The target is an N-acetyltransferase domain-containing protein from Neomicrococcus.

Target sequence: MSDDQFSVHFADHPSRFELRDGDKAIGEARFKDVEVDGQAQRIFYHTVVSEEYGGQGLAGRLAAYALQRAEAENRVVVPVCPYIKAYVAKHPEYQTNSTAAQPRHLELLNSGGK

Starting antibody Fv, heavy chain (HC) and light chain (LC), each numbered sequentially: VH: EVQLVESGGGLVQPKGSLKLSCAASGFTFSSLNMNWVRQAPGKGLEWVARILSKSQGSVTYYADSVKDRFTISRDDSQSMLYLQMNNLKTEDTAMYYCVRSGGDYWGQGTSVTVSS VL: DIQMTQSPASLSASVGETVTITCRASGNIGGRVAWFQQKQGKSPQLLVYNANNLKDGVPSRFSGSGSGTQYSLKINSLQPEDFGSYYCQHTFDNLRTFGGGTKLEIK

Here is the predicted structure of the unmutated complex.
Amino acid sequence: MSDDQFSVHFADHPSRFELRDGDKAIGEARFKDVEVDGQAQRIFYHTVVSEEYGGQGLAGRLAAYALQRAEAENRVVVPVCPYIKAYVAKHPEYQTNSTAAQPRHLELLNSGGK
Amino acid sequence: EVQLVESGGGLVQPKGSLKLSCAASGFTFSSLNMNWVRQAPGKGLEWVARILSKSQGSVTYYADSVKDRFTISRDDSQSMLYLQMNNLKTEDTAMYYCVRSGGDYWGQGTSVTVSS
Amino acid sequence: DIQMTQSPASLSASVGETVTITCRASGNIGGRVAWFQQKQGKSPQLLVYNANNLKDGVPSRFSGSGSGTQYSLKINSLQPEDFGSYYCQHTFDNLRTFGGGTKLEIK
């Protein structure tokens, strides 16, 4: 098995995928799961990787993992955060499980109950 | 640039076995879910099996018609998708397609004929 | 398990006409449907995903619509190259079953 310094893990409070260097959290993709018109969706609203780790393609690995996980869980990706939005635009293979963010999604992010 | 090339089809007797391969290129194979879809002569499309990406544990799913007889697998280091078909029946006669993720790319297919 | 019932099984139409093909899902699939075209002797090609998203490069005379359990593919101003078979597929879960197909013949 190839040993990989970096890994991605689910965490909550808030719901997110955490990029880790060993046990150290170095980045995250935050999301909120919603249902819109009977469709299960995952809204990605914040993506960041620590500046010390920039330039290594790690934000792209985090984005790819997040998009793959949403499809495996049968949730349509709604990219609100700029990084995930640009990533989907550059990687057509993820577009068939994505939909554009709409005002309703921003309202859902601002509400505590949905 | 994206290519999916199936191989390994042929003529096989009932209760026989056959292993299909799909060579993938032009994309990061390990990052995407993959499917096998078949089409019997003159008939419609039938989804056969799906395997999730490496990061999602390569979990497998099967149509009821092939469950316990067919095994989908992947070799991410070689960018290869496989379908092991055991205990073949005449109703398994079809063109078999390798299909990427949501269906945005299809191979040309490989033909399987199950006949005495 | 979601089943897709596609109709009609076959359809004849003249060039320039508008045709509609329908799929009914056995349960609410929230717009998780794809449409494929298969021309004689070729592999299928994706036309529409998530009910109403047109794949890049597909002519705008194709459109998808629907919600809940009822979905449609519409072809405006039918062209000779649209001859072939059409399939819906649900993408609601990992059991990606197809409808029975519609053979479109040009008069």

Every structure and every change in binding described here is a computational model's prediction; none of it was observed in an experiment.

## Trial 1: LC F92Q

What happens when LC F92, a CDR-L3 aromatic that only grazes the target's N74, becomes glutamine? The mutant scores below the incumbent, which here is the starting design, so F92 stays. Q92 grazes N74 just as lightly. Nearby, LC R32 trades its H-bond to the target's N97 for one to the backbone of N74. These small shifts do not clearly explain the loss.

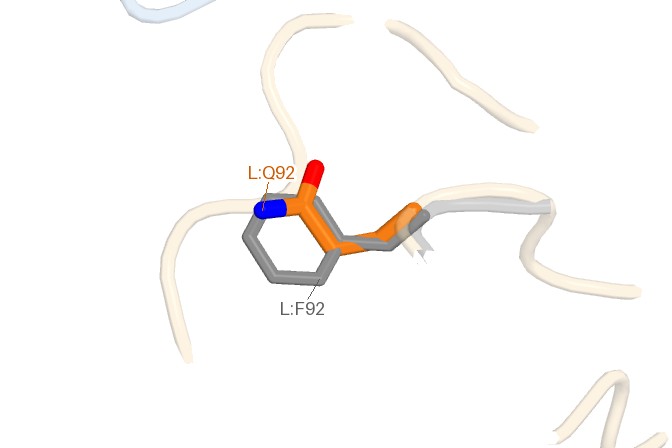
Close-up of LC F92Q, with the old side chain gray and the new one orange; no target residue is close enough to be drawn. Dashes in these pictures mark polar contacts in a single prediction; a bond that most other predictions lack is treated as absent in the text.

## Trial 2: HC D104E/LC N50D

Can two acidic residues serve here? HC D104, in CDR-H3, lightly meets the target's P92 and E93, while LC N50, in CDR-L2, H-bonds to the backbone of T96. Predicted binding is far weaker, and the incumbent stays. The model does not settle on a reliable pose, so there are no new contacts to read. D104E keeps its charge whereas N50D adds a negative one, which may be the costlier change, but the pair was never separated.

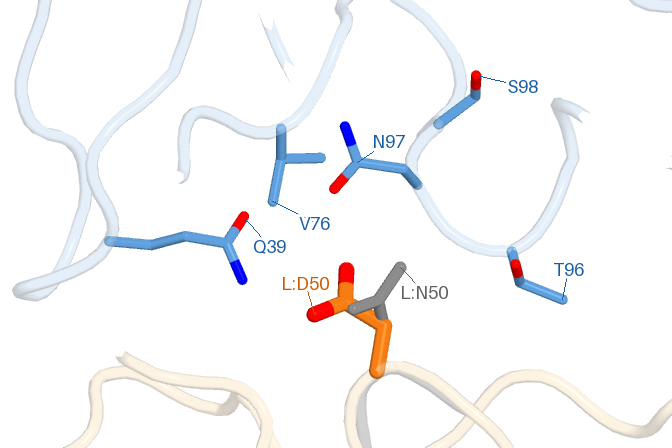
Close-up of LC N50D, laid onto the earlier design's pose, with the target's Q39, V76, T96, N97 and S98.

## Trial 3: LC R32A/F92L

How much rests on LC R32? This CDR-L1 arginine lies against the target's Q39 and V76 and H-bonds to N97; it is cut to alanine while F92, still only grazing N74, becomes leucine. The predicted effect is strongly negative, and both mutations are dropped. A32 keeps just a faint touch on Q39, and L92 meets N74 as lightly as F92 did. Losing arginine's length and H-bonding groups is a likely reason, though the two changes came together.

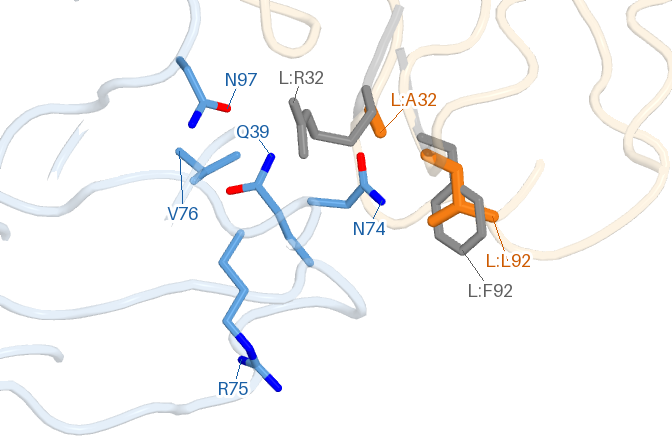
Close-up of LC R32A/F92L with the target's Q39, N74, R75, V76 and N97.

## Trial 4: HC N33F

Would an aromatic ring do better than an amide at HC 33? In CDR-H1, N33 H-bonds to the target's E71. The phenylalanine variant scores above the incumbent and replaces it. F33 gives up that H-bond but lies against Q68, E71 and A72, while HC L32 loses its contact with Y94. The broader contact of a large side chain probably outweighs the single H-bond.

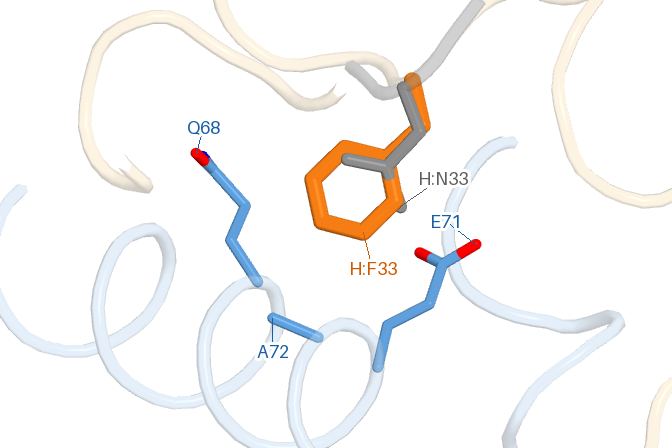
Close-up of HC N33F with the target's Q68, E71 and A72.

## Trial 5: HC L32V/LC G30A

Can two small adjustments help the design that now carries F33? HC L32, in CDR-H1, rests on the target's E93; LC G30, in CDR-L1, makes a backbone H-bond to Q39. Predicted binding is stronger, and the double mutant becomes the incumbent. V32 still rests on E93, and A30 keeps the backbone H-bond while adding side-chain contact with Q39. HC R100 gains a salt bridge with E93, HC S31 a backbone H-bond to Y94, and HC S101 switches its H-bond from E71 to the backbone of E93. LC N50 loses its H-bond to the backbone of T96. The added contacts plausibly explain the gain, but neither mutation can claim it alone.

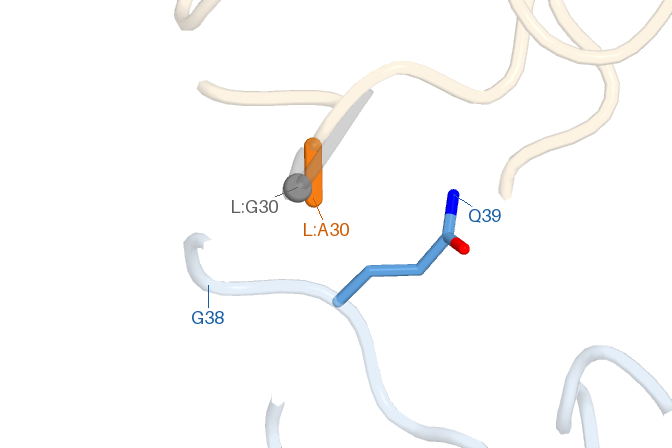
Close-up of LC G30A with the target's G38 and Q39.

## Trial 6: HC F33T/S55L

What if polarity and greasiness trade places? HC F33 covers the target's Q68, E71 and A72 and becomes threonine; HC S55, in CDR-H2, touches Y65 and H-bonds to Q68 and becomes leucine. The pair scores about level with the incumbent, which stays. T33 H-bonds to E71, while L55 meets Y65 and Q68 only lightly. HC S53 now lies against Q68, HC G102 makes a backbone H-bond to T96, and LC A30 reaches G38. These gains may offset what is lost.

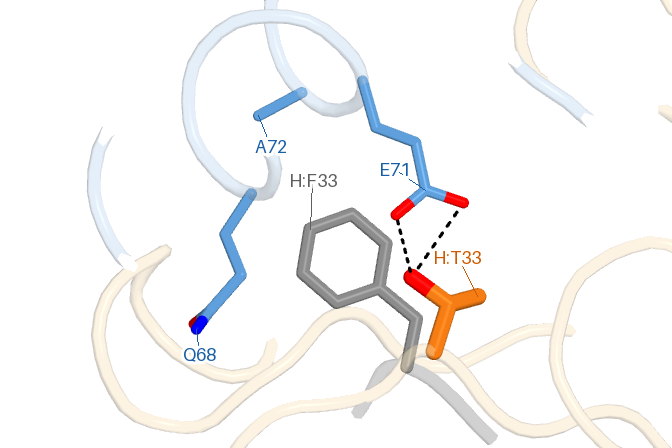
Close-up of HC F33T with the target's Q68, E71 and A72.

## Trial 7: LC A30I/R32M

Could CDR-L1 work with larger, greasier side chains? LC A30 makes a backbone H-bond to the target's Q39 and touches its side; LC R32 lies along Q39 and V76 and H-bonds to N97 and the backbone of N74. The change is expected to reduce affinity greatly, so the incumbent holds. No trustworthy pose emerges, leaving the new contacts unknown. Methionine cannot replace arginine's charge or H-bonds, which may matter most, though isoleucine's bulk could also contribute.

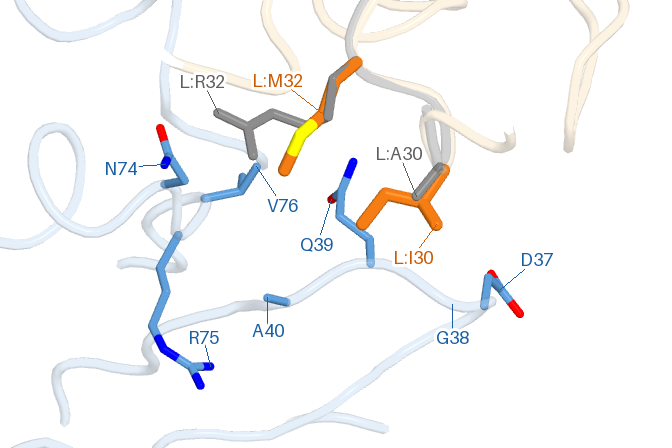
Close-up of LC A30I/R32M, laid onto the earlier design's pose, with the target's D37, G38, Q39, A40, N74, R75 and V76.

## Trial 8: HC F33Y/LC R96H

Does HC 33 accept a hydroxyl, and is LC R96 needed? F33 covers the target's Q68, E71 and A72, and R96, in CDR-L3, forms a salt bridge with E71. The predicted effect is close to nil, and the incumbent remains. Y33 now lies against E71 alone, and H96 has no lasting partner on the target. HC R50 also pairs with E71, which may soften the loss of R96.

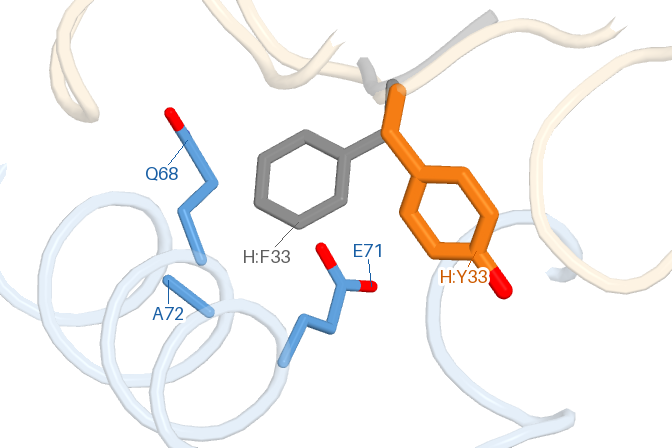
Close-up of HC F33Y with the target's Q68, E71 and A72.

## Trial 9: HC R100Y/LC R32K

Are these two arginines replaceable by a tyrosine and a lysine? HC R100, in CDR-H3, contacts the target's E93 and forms a salt bridge with it; LC R32 spans Q39 and V76 and H-bonds to N97 and the backbone of N74. The double mutant scores far below the incumbent and is set aside. Y100 still touches and H-bonds to E93, but K32 keeps only V76 and the backbone of N74, and HC S31 loses its backbone H-bond to Y94. Lysine has the charge but fewer H-bonding groups than arginine, and tyrosine lacks the charge; either could be at fault.

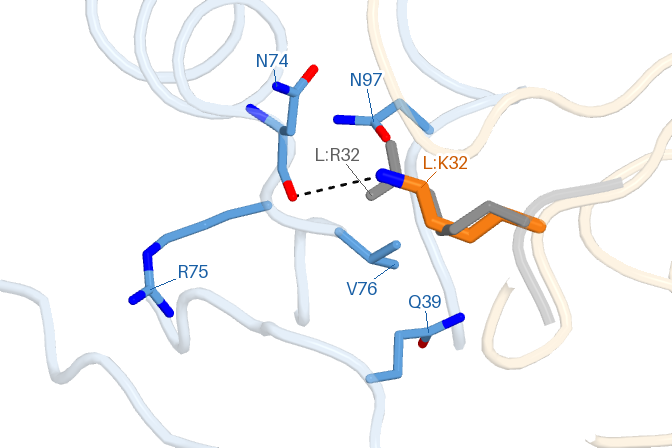
Close-up of LC R32K with the target's Q39, N74, R75, V76 and N97.

## Trial 10: HC R100K/D104W

Can a large ring in CDR-H3 make up for a milder change beside it? HC R100 pairs with the target's E93, and HC D104 lightly meets P92, E93 and T96. Predicted binding is weaker, so neither mutation is kept. W104 does settle against P92, Q95 and T96, and LC N50 H-bonds to the backbone of S98. Yet K100 only brushes E93, HC V32 and S101 let go of E93, and HC S31 loses Y94. The ring's extra contact apparently does not repay those losses.

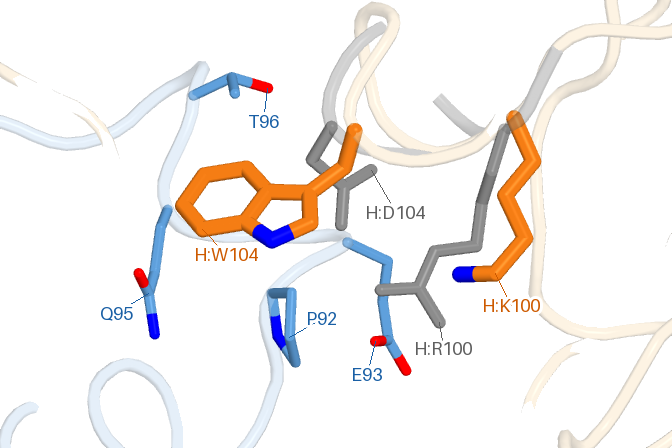
Close-up of HC R100K/D104W with the target's P92, E93, Q95 and T96.

## Trial 11: HC F33L/LC R32S

Is leucine greasy enough at HC 33, and serine polar enough at LC 32? F33 covers the target's Q68, E71 and A72; R32 holds Q39, V76, N97 and the backbone of N74. The pair is expected to reduce affinity sharply, and the incumbent stands. L33 meets only E71, and S32 grazes Q39. LC A30 reaches G38, while LC N50 swaps an H-bond to Q39 for one to the backbone of S98. Serine is too short to replace arginine's reach, the likelier main cost, though leucine may add to it.

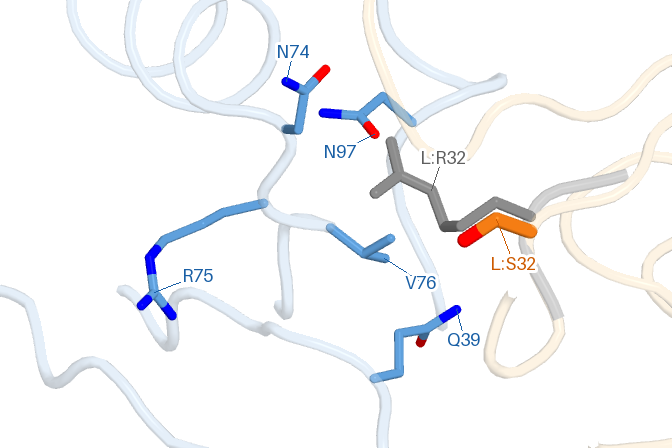
Close-up of LC R32S with the target's Q39, N74, R75, V76 and N97.

## Trial 12: HC S31N/Q56L

Do the heavy chain's polar side chains at 31 and 56 matter? HC S31 makes backbone H-bonds to the target's Q68 and Y94; HC Q56, in CDR-H2, lies on Q68, R69 and A72. The score barely moves, and the incumbent stays. N31 keeps both backbone H-bonds, and L56 exchanges A72 for Y65. Contact of similar extent probably explains the tie.

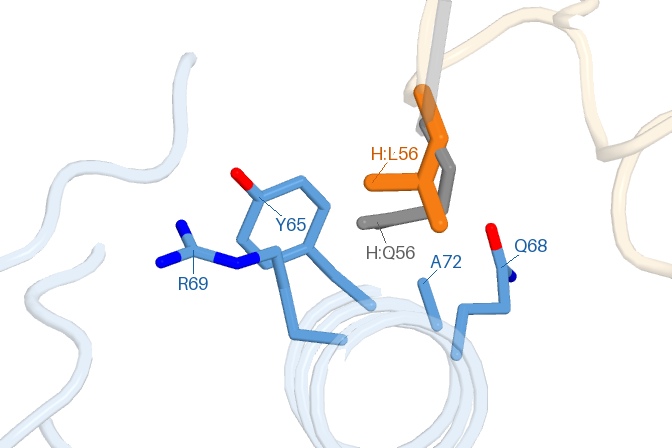
Close-up of HC Q56L with the target's Y65, Q68, R69 and A72.

## Trial 13: HC S55T/S101G

What if one hydroxyl is kept and another removed? HC S55 touches the target's Y65 and H-bonds to Q68, while HC S101 H-bonds to the backbone of E93. Predicted binding is essentially unchanged, so nothing is carried forward. T55, which retains a hydroxyl, keeps both contacts; G101 has none that lasts. LC N94 gains an H-bond to the backbone of A72, which may compensate.

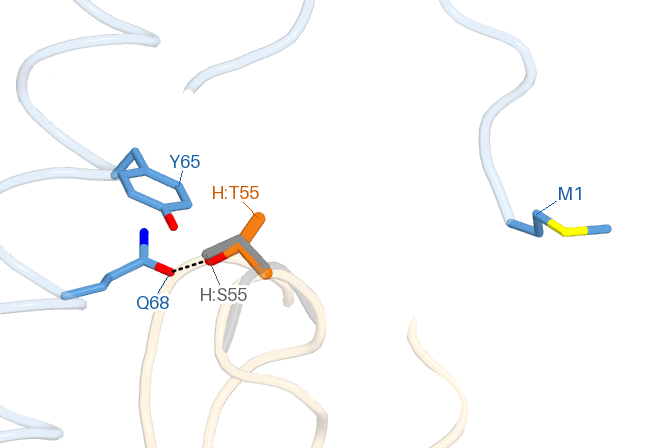
Close-up of HC S55T with the target's M1, Y65 and Q68.

## Trial 14: HC S31V/Q56Y

Will a greasy residue at HC 31 and a ring at HC 56 improve the grip? S31 makes backbone H-bonds to the target's Q68 and Y94, and Q56 lies on Q68, R69 and A72. The variant scores below the incumbent, which is retained. V31 touches A64 but keeps only the Y94 bond. Y56 holds its old neighbors and H-bonds to the backbones of Y65 and R69, while HC S55 loses Q68. Poorer H-bonding to Q68 may be the cost.

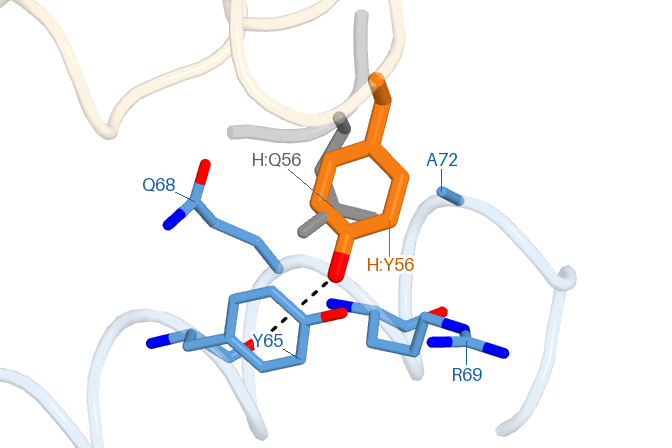
Close-up of HC Q56Y with the target's Y65, Q68, R69 and A72.

## Trial 15: LC N53T/F92Q

Do the light chain's outlying positions matter now? LC N53, in CDR-L2, grazes the target's S98 and T99; LC F92 grazes N74. The outcome is roughly even, and the incumbent stays. T53 finds no durable contact, and Q92 touches N74 as lightly as before. Such slight contacts probably contribute little, though they do not explain why F92Q alone fared worse in the starting design.

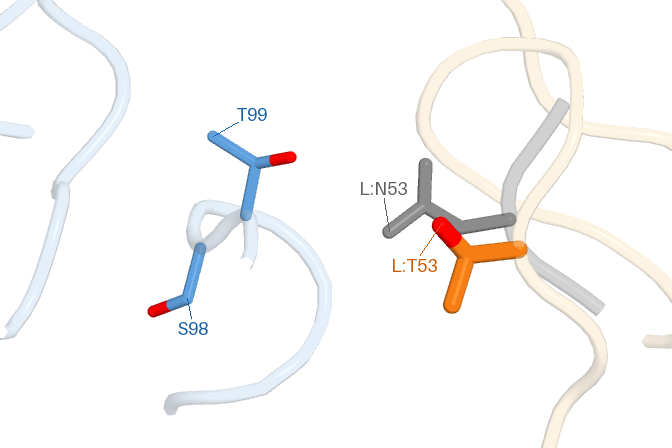
Close-up of LC N53T with the target's S98 and T99.

## Trial 16: HC S31N/Q56M

And if HC 56 takes a flexible, greasy methionine alongside N31? S31 makes backbone H-bonds to the target's Q68 and Y94, and Q56 lies on Q68, R69 and A72. Predicted affinity is about equal, and the incumbent is not displaced. M56 keeps all three neighbors and adds Y65. N31 adds a side-chain H-bond to Q68 as HC S55 loses its own, a swap that may balance out.

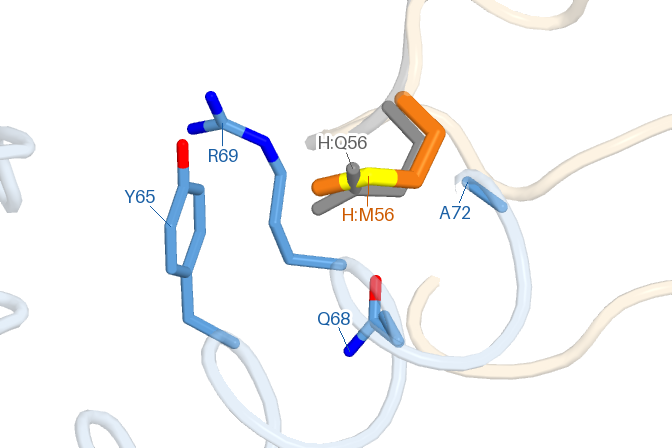
Close-up of HC Q56M with the target's Y65, Q68, R69 and A72.

## What does this target want from a binder?

The overall best is the design from trial 5, carrying HC N33F, HC L32V and LC G30A. It is predicted to bind far more strongly than the start.

Final design: VH: EVQLVESGGGLVQPKGSLKLSCAASGFTFSSVFMNWVRQAPGKGLEWVARILSKSQGSVTYYADSVKDRFTISRDDSQSMLYLQMNNLKTEDTAMYYCVRSGGDYWGQGTSVTVSS VL: DIQMTQSPASLSASVGETVTITCRASGNIAGRVAWFQQKQGKSPQLLVYNANNLKDGVPSRFSGSGSGTQYSLKINSLQPEDFGSYYCQHTFDNLRTFGGGTKLEIK

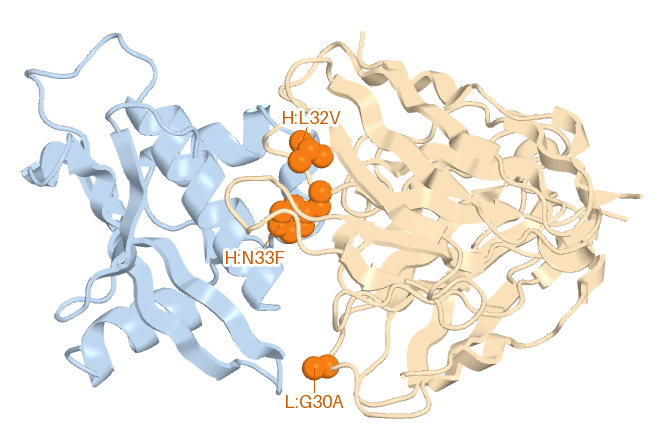
The whole final complex, target pale blue and binder pale orange, with the side chains that differ from the start as orange spheres.

The predictions favor an arginine at LC 32, reaching the target's Q39, N74, V76 and N97. Alanine, methionine, lysine and serine there all came with large losses, though always beside a second mutation. At HC 33 they favor a broad aromatic over Q68, E71 and A72: phenylalanine beat asparagine on its own, tyrosine came out level in a pair, and leucine appeared only in a poor one.

The acidic E71 and E93 suit positive partners. HC R50 and LC R96 pair with E71, though R50 was never varied and R96H was tolerated in a pair. HC R100 pairs with E93, and both pairs that replaced it lost ground.

Around Q68, small polar residues at HC 31, 53 and 55 fit well, while valine at 31 appeared in a weaker pair. HC 56 is forgiving: leucine and methionine matched glutamine. At LC 30, small alanine is the safer choice over isoleucine, and an acid at LC 50 is best avoided; both cautions rest on paired mutations without a dependable pose.